# A nanobody against a Corynebacterium HipA-like kinase domain

The surface this nanobody covers is a patch of β-strands and neighbouring loops on a HipA-like kinase domain-containing protein from Corynebacterium. Aliphatic and aromatic side chains line the strands, with charged and polar groups around them.

Target sequence: MSAENIVSLEAHRRQRERIELAIIGEVAWGTGTKPFLGRASDGKMYWCKRLESDHGREAVVNEVAASIIGDRLGARVRPWNIIYVPEGLRNSMVGAGLQRYRLSGTPLFGSETLHSGTLQQDFEVIPHVTDDSNPNQIPKLIAMWVLCNAQEDLQILVDSADDYALWSIDHGLWFDSAPYPWGFSPIDSPTGVPRIPMLREKIPTRSWNKAIDALDRLDKSLCDVLWDALPPEWGISESEANALINYALSRKDTTGDILKRYRDKQGI

Starting nanobody: EVKLVESGGGLVQPGGSLRLSCAASGSTVRYLVMGWYRQTPGKQRDLVADIFSNGDAYYGDSVKGRFTISRDNTKNTVYLQMNSLKPEDTAVYYCYGISSYRRSYWGQGTQVTVSS

This is the structural model for those sequences.
Amino acid sequence: MSAENIVSLEAHRRQRERIELAIIGEVAWGTGTKPFLGRASDGKMYWCKRLESDHGREAVVNEVAASIIGDRLGARVRPWNIIYVPEGLRNSMVGAGLQRYRLSGTPLFGSETLHSGTLQQDFEVIPHVTDDSNPNQIPKLIAMWVLCNAQEDLQILVDSADDYALWSIDHGLWFDSAPYPWGFSPIDSPTGVPRIPMLREKIPTRSWNKAIDALDRLDKSLCDVLWDALPPEWGISESEANALINYALSRKDTTGDILKRYRDKQGI
Amino acid sequence: EVKLVESGGGLVQPGGSLRLSCAASGSTVRYLVMGWYRQTPGKQRDLVADIFSNGDAYYGDSVKGRFTISRDNTKNTVYLQMNSLKPEDTAVYYCYGISSYRRSYWGQGTQVTVSS
Repeated sequence: MSAENIVSLEAHRRQRERIELAIIGEVAWGTGTKPFLGRASDGKMYWCKRLESDHGREAVVNEVAASIIGDRLGARVRPWNIIYVPEGLRNSMVGAGLQRYRLSGTPLFGSETLHSGTLQQDFEVIPHVTDDSNPNQIPKLIAMWVLCNAQEDLQILVDSADDYALWSIDHGLWFDSAPYPWGFSPIDSPTGVPRIPMLREKIPTRSWNKAIDALDRLDKSLCDVLWDALPPEWGISESEANALINYALSRKDTTGDILKRYRDKQGI
Repeated sequence: EVKLVESGGGLVQPGGSLRLSCAASGSTVRYLVMGWYRQTPGKQRDLVADIFSNGDAYYGDSVKGRFTISRDNTKNTVYLQMNSLKPEDTAVYYCYGISSYRRSYWGQGTQVTVSS
């Protein structure tokens, strides 16, 4: 088996093998989507989000779309999967008290946990800018935020066991979805460009250029990638999926200008 | 500050048993899951077992049937009963937990050595 065939088989297997929920844990506090902690058939632990949350179907679609865009940019997005609910777990009660709900059996969006990760939210200043790999990551994260119009409070995990590597999580209200339907605010509107947390430390010019190059390579092939990734049970039409990607792609020029301004002001 | 503190490690002969304990101190933190990883020199940490607050448990393939995890939610304590121990179970065993606020916690580790 050639190296190309091995990579192709792994990509195919990941996209086609169904990952099923195995163990249902409890609902997290302090979130609007009421994610629950679950173990899946691949042995990994996920923060699971359901289609039927108070944030609407848009929330899980946004998670998939943002993750696919982030992956293509080379940004650190937590590994994610569509997690299927096996027949024996359908209608299971999740959570307790006012946080409880029943699983409908529709597939879940799962964001892989990071055991050494510390959640950072409501941050006014981008943390850990100069730690090891973060100079190459932060320009890509900024690109992701602008492309996806991340208007809500940003959340990241900081991995102290991996030199404070930053990981993007919780993309459910991106794409000007607060919470539904998608607003798709134009660039020149008051909600057209998100607030970017303050960057207090300089990042090398070459790191900005890598992000600009990755941004330039984004194209409409993302439409097929998103469409193929969305489970049919979510009831998202191909035109809705295409609209989401086309919105992000329509923002490439503005995103590029923002990255270039950072490079010219913050580059070293 | 929340600390996870392991106890119960030590030296044991093959076929023997040990019981590990891990207690969370200093907090009202609710753990959605608590469990154990182990690490041998030069290798990554492997999942041994974990248990959700509702009592549902998961075991790594190499320990299934020999180890039993349990927890006492009123004491924020998780236990690992290790039976039929083998030399390949020799490792540093780390307690971990994930809180209701999605924060991960690790203990300092306790050594388990299985040798004749």

Both chains are numbered sequentially, without an antibody numbering scheme. Every structure and binding effect described here is a computed prediction, not a measurement.

At the start, CDR1 and CDR2 lie over the target's I23, E26, L37, R39 and M45. CDR3 reaches the target's W29 and W47, while the framework meets its H115. Each step edits the parent, meaning the best design so far, and is compared with it.

## S99D

S99D, in CDR3, improves predicted binding and is carried forward. Serine and aspartate both merely graze the target's W47, so the contacts do not explain the gain.

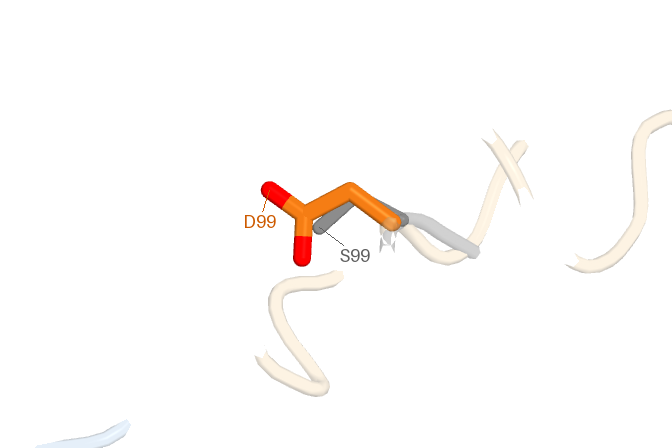
S99D, with the old side chain gray and the new one orange; target residues, blue in these close-ups, are too distant to appear here. In every panel, a dashed line is a polar contact in that particular model; the description keeps to bonds found in a majority of the models.

## D50E

D50E, in CDR2, ranks far worse. The parent's D50 forms a salt bridge with the target's R39, whereas the variant cannot be placed reliably on the target. Glutamate keeps the charge and adds one methylene, which suggests that this site has little tolerance for extra length.

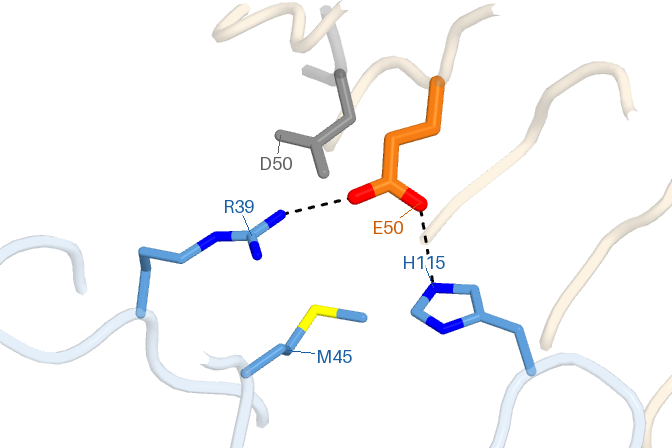
D50E beside the target's R39, M45 and H115.

## Y96K

Y96K, at the base of CDR3, is a much poorer predicted binder, with no dependable binding mode. Y96 lies against the target's H115 in the starting model but has no consistent contact in the parent. The ring may support the nanobody surface around H115 in a way that a flexible, charged lysine cannot.

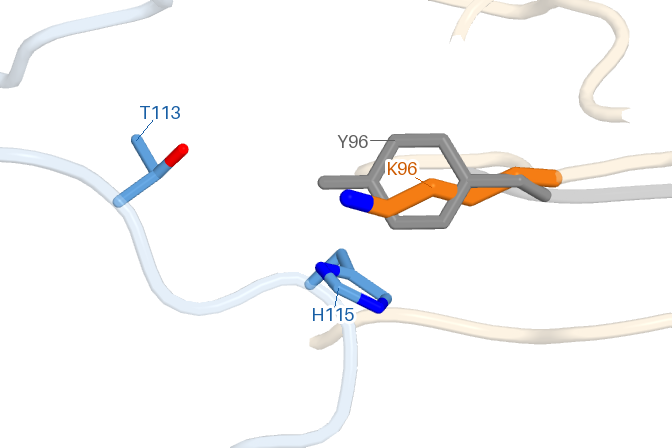
Y96K with the target's T113 and H115.

## L32T and R102I

Combining L32T in CDR1 with R102I in CDR3 sharply reduces predicted binding. The parent's L32 nestles against the target's E26, L37 and W47. R102 lies along the target's A28 and W47, hydrogen-bonds to Q155 and forms a salt bridge with D170. Threonine offers less hydrophobic surface and isoleucine cannot make those polar bonds, so either could explain why the variant's placement is uncertain.

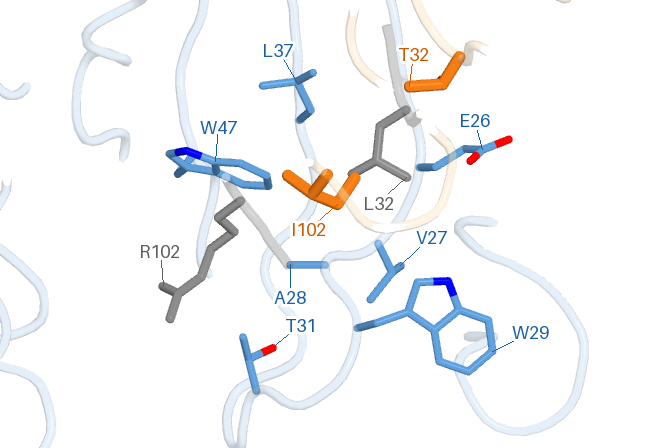
L32T and R102I among target residues including E26, A28, L37 and W47.

## L32V and A57I

With L32V in CDR1 and A57I in CDR2, the design ranks worse and has no trustworthy docked position. Valine may be too short to fill leucine's place against the target's L37 and W47. However, isoleucine also adds bulk where A57 only brushes the target's I23, and the two effects cannot be separated.

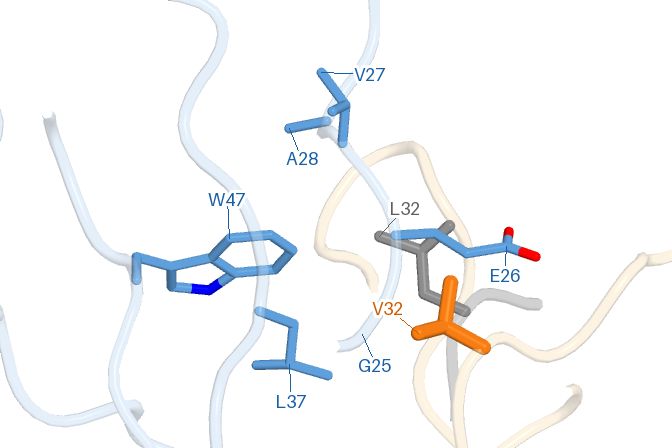
L32V near the target's E26, L37 and W47.

## T28S and R30F

The CDR1 pair T28S and R30F gives a better predicted binder, which becomes the parent. Neither residue at position 28 touches the target consistently. R30 gives up a salt bridge with the target's E26, and F30 instead rests against the target's W29. Aromatic contact may be worth more here than an ion pair competing with water, though the gain belongs to the two edits together.

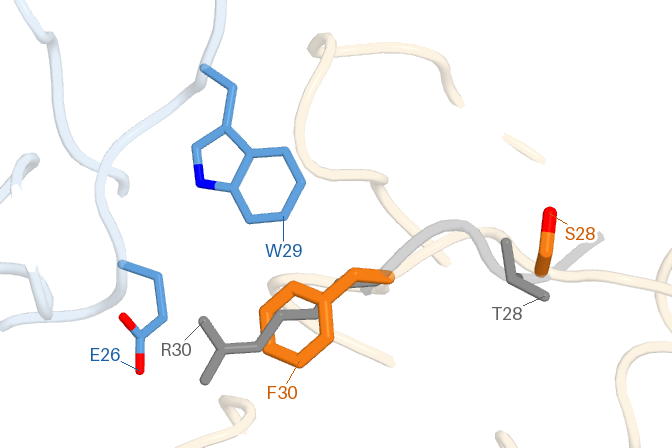
T28S and R30F with the target's E26 and W29.

## D56K

D56K, in CDR2, greatly improves predicted binding and is kept. Both side chains lie against the target's I23, and the nanobody's nearby N54 gains a backbone hydrogen bond to the target's E26. Lysine's longer aliphatic stem may suit I23, and reversing the charge may help CDR2 settle near the acidic E26. Both ideas are inferences, as K56 forms no salt bridge with the target.

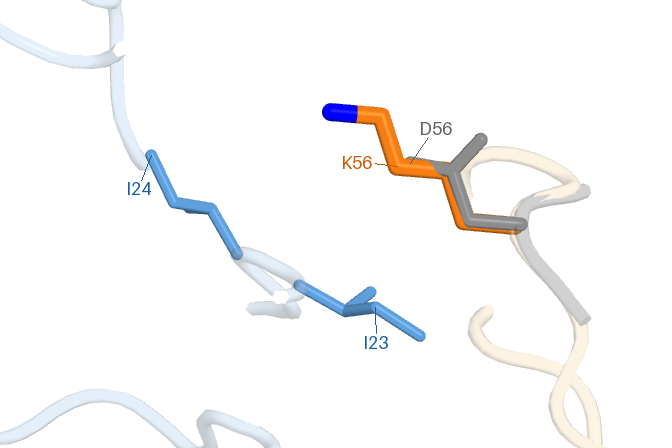
D56K next to the target's I23 and I24.

## A57F

A57F, in CDR2, leaves predicted binding essentially unchanged, so alanine stays. Like the methyl group, the ring only skims the target's I23. The nanobody's N54 picks up a hydrogen bond to the backbone of the target's G25 and a contact with E26, without any evident benefit.

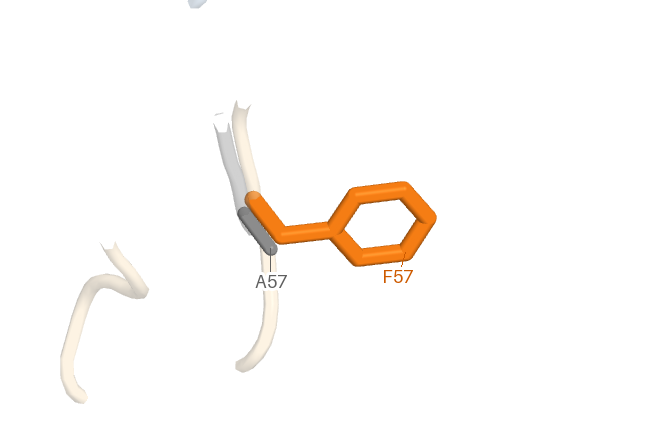
A57F, with no target residue near enough to be drawn.

## F30Y

F30Y, in CDR1, ranks about level with the parent and is not adopted. Tyrosine meets the target's W29 as phenylalanine does, and the nanobody's N54 again gains contact with the target's E26. The ring appears to do the work, with the hydroxyl tolerated but finding no partner on the target.

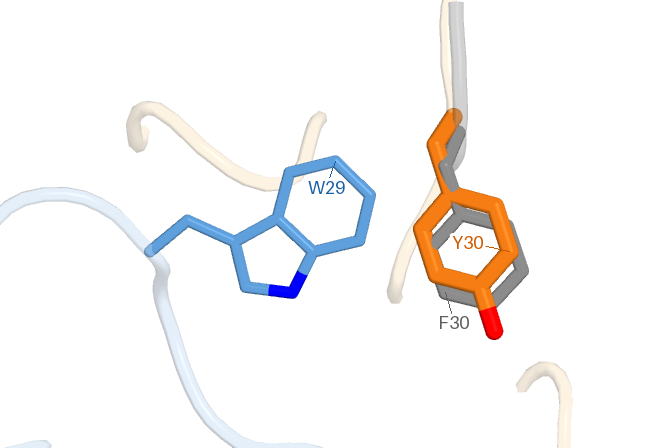
F30Y against the target's W29.

## R102S

On its own, R102S in CDR3 reduces predicted binding. Serine still touches the target's W47 but loses the contact with A28, the hydrogen bond to Q155 and the salt bridge with D170. Arginine probably suits this site because its stem covers nonpolar surface while its charged tip reaches the polar groups beyond.

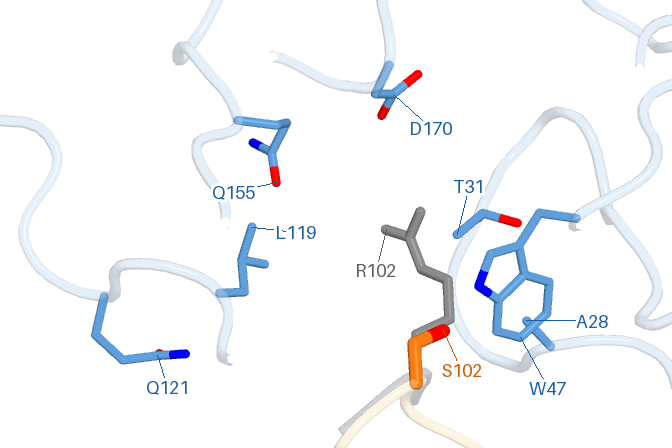
R102S with target residues including A28, W47, Q155 and D170.

## F30S and S100W

Pairing F30S in CDR1 with S100W in CDR3 is far inferior by the score. S30 loses the contact that phenylalanine makes with the target's W29. W100 retains the main-chain hydrogen bond and contact with W29, and also reaches the target's E26. That extra contact does not rescue the pair, whose cost could come from the missing ring at 30, crowding at 100, or both.

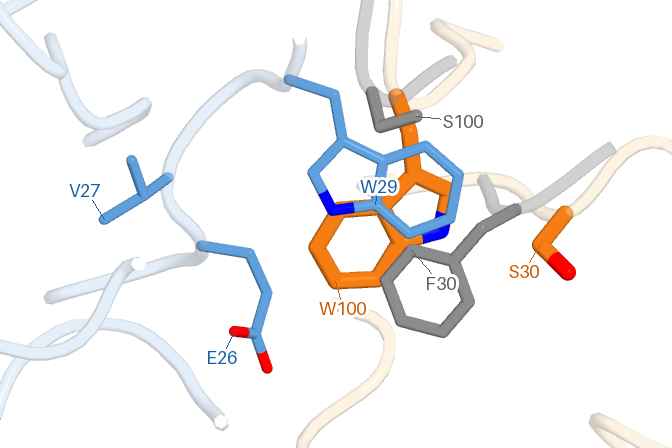
F30S and S100W around the target's E26, V27 and W29.

## F52Y

F52Y, in CDR2, makes a poorer predicted binder. F52 sits on the target's I23, G25, L37 and M45, and tyrosine keeps the first three but loses M45. Glycine's lack of a side chain leaves room for a ring to lie close to the strands. In such a snug, nonpolar site, a hydroxyl probably shifts the ring or is costly to bury.

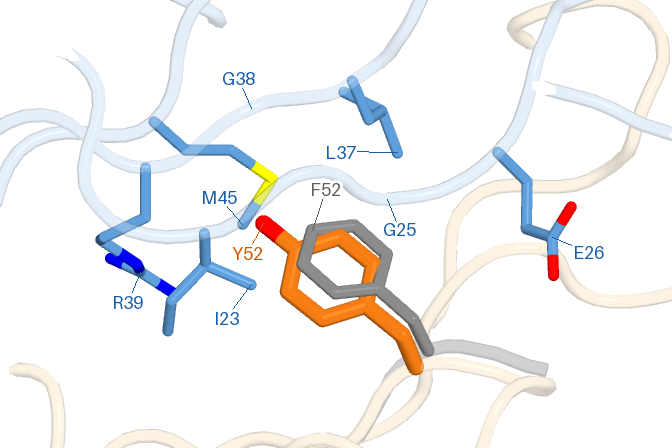
F52Y over target residues including I23, G25, L37 and M45.

## D50V and R102Y

Predicted binding falls steeply with D50V in CDR2 and R102Y in CDR3, and the model no longer settles on a convincing complex. The edits remove the charges that pair with the target's R39 and D170, respectively. Both positions have already proved sensitive to single edits, but their shares of this loss are unknown.

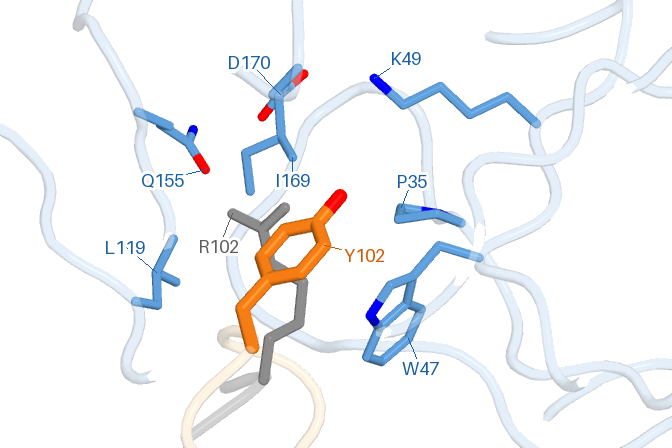
R102Y, with the variant overlaid on the parent's pose, near the target's W47, Q155 and D170.

## F52I and I98V

F52I in CDR2 together with I98V in CDR3 ranks much worse, leaving the binding orientation unresolved. In the parent, F52 covers the patch around the target's G25, and I98 presses on the target's L37 and W47. Both replacements remain hydrophobic but are smaller, so together they may leave the centre of the interface underfilled.

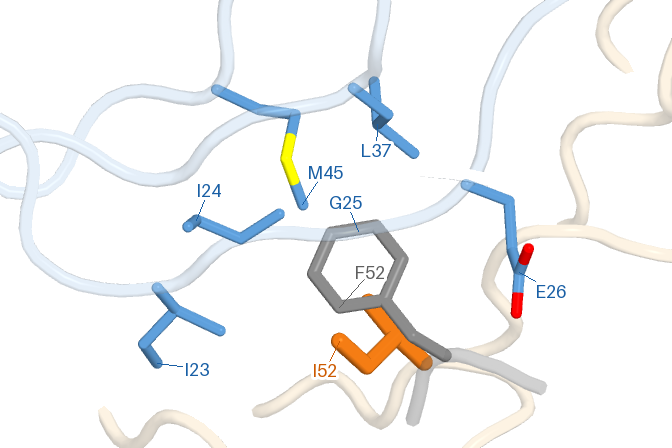
F52I with target residues including I23, G25, L37 and M45.

## F30H and S100P

The design with F30H in CDR1 and S100P in CDR3 is inferior by the score. H30 has no lasting contact with the target. P100 keeps both the contact and the main-chain hydrogen bond with the target's W29, presumably through its carbonyl, since proline has no amide hydrogen.

Elsewhere, the nanobody's Y31 moves against W29 and its S53 gains a backbone hydrogen bond to the target's E26, but L32 loses the target's E26, L37 and W47. This suggests a CDR1 rearrangement that sacrifices central contacts, and either edit could trigger it.

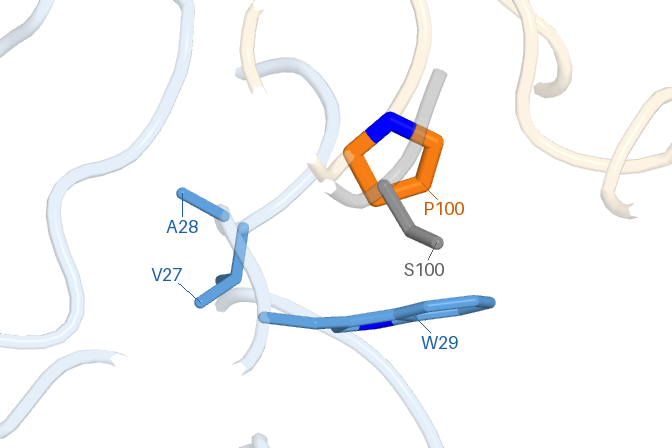
S100P alongside the target's V27, A28 and W29.

## Y58N

Y58N, in CDR2, reduces predicted binding. Tyrosine spans the target's I23 and R39, while asparagine touches only R39. The smaller, polar side chain probably leaves I23 less well covered.

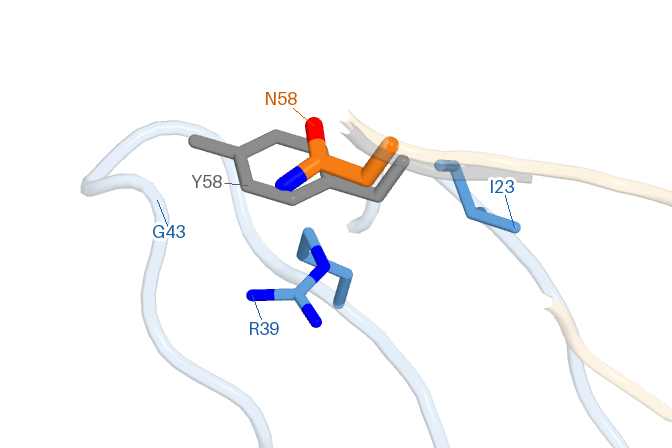
Y58N with the target's I23, R39 and G43.

## What this target asks of a binder

The best design is the one reached with D56K, and it also carries T28S, R30F and S99D. It ranks far above the starting nanobody, and its interface is modelled with confidence.

Final nanobody: EVKLVESGGGLVQPGGSLRLSCAASGSSVFYLVMGWYRQTPGKQRDLVADIFSNGKAYYGDSVKGRFTISRDNTKNTVYLQMNSLKPEDTAVYYCYGIDSYRRSYWGQGTQVTVSS

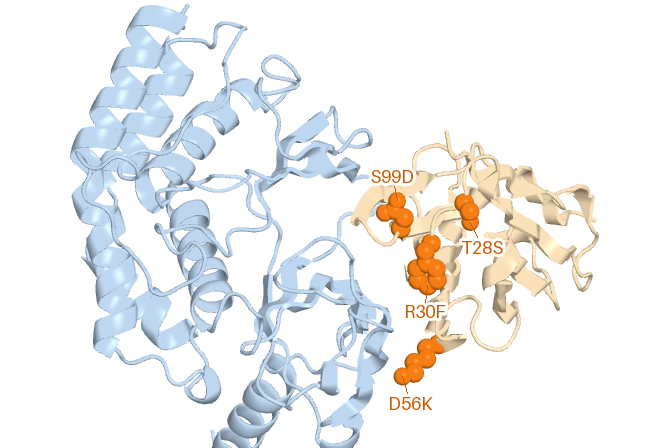
The final complex, with the target pale blue, the nanobody pale orange and the side chains that differ from the start as orange spheres.

The predictions favor a well-filled hydrophobic centre, with the nanobody's L32, V33, F52 and I98 covering the target's L37, M45 and W47. Phenylalanine is preferred to tyrosine at 52. The case for L32 and I98 rests on paired edits, and V33 is untested.

Around that centre, they favor phenylalanine or tyrosine at 30 against the target's W29, and lysine at 56 and tyrosine at 58 beside the target's I23. Two salt bridges are worth keeping: the short D50 to the target's R39, and the long R102 to its D170. Y96 is preferred to lysine near the target's H115, which the unedited framework residues Y37 and W106 also hold. Aspartate at 99 helps for reasons the contacts leave open.

The changes to avoid, by these predictions, are lengthening D50, shortening R102 or Y58, adding a hydroxyl to F52 and shrinking the central hydrophobic side chains. Designs that replace both the six-membered ring at 30 and the serine at 100 also rank worse, while extra bulk at 57 brings no predicted gain.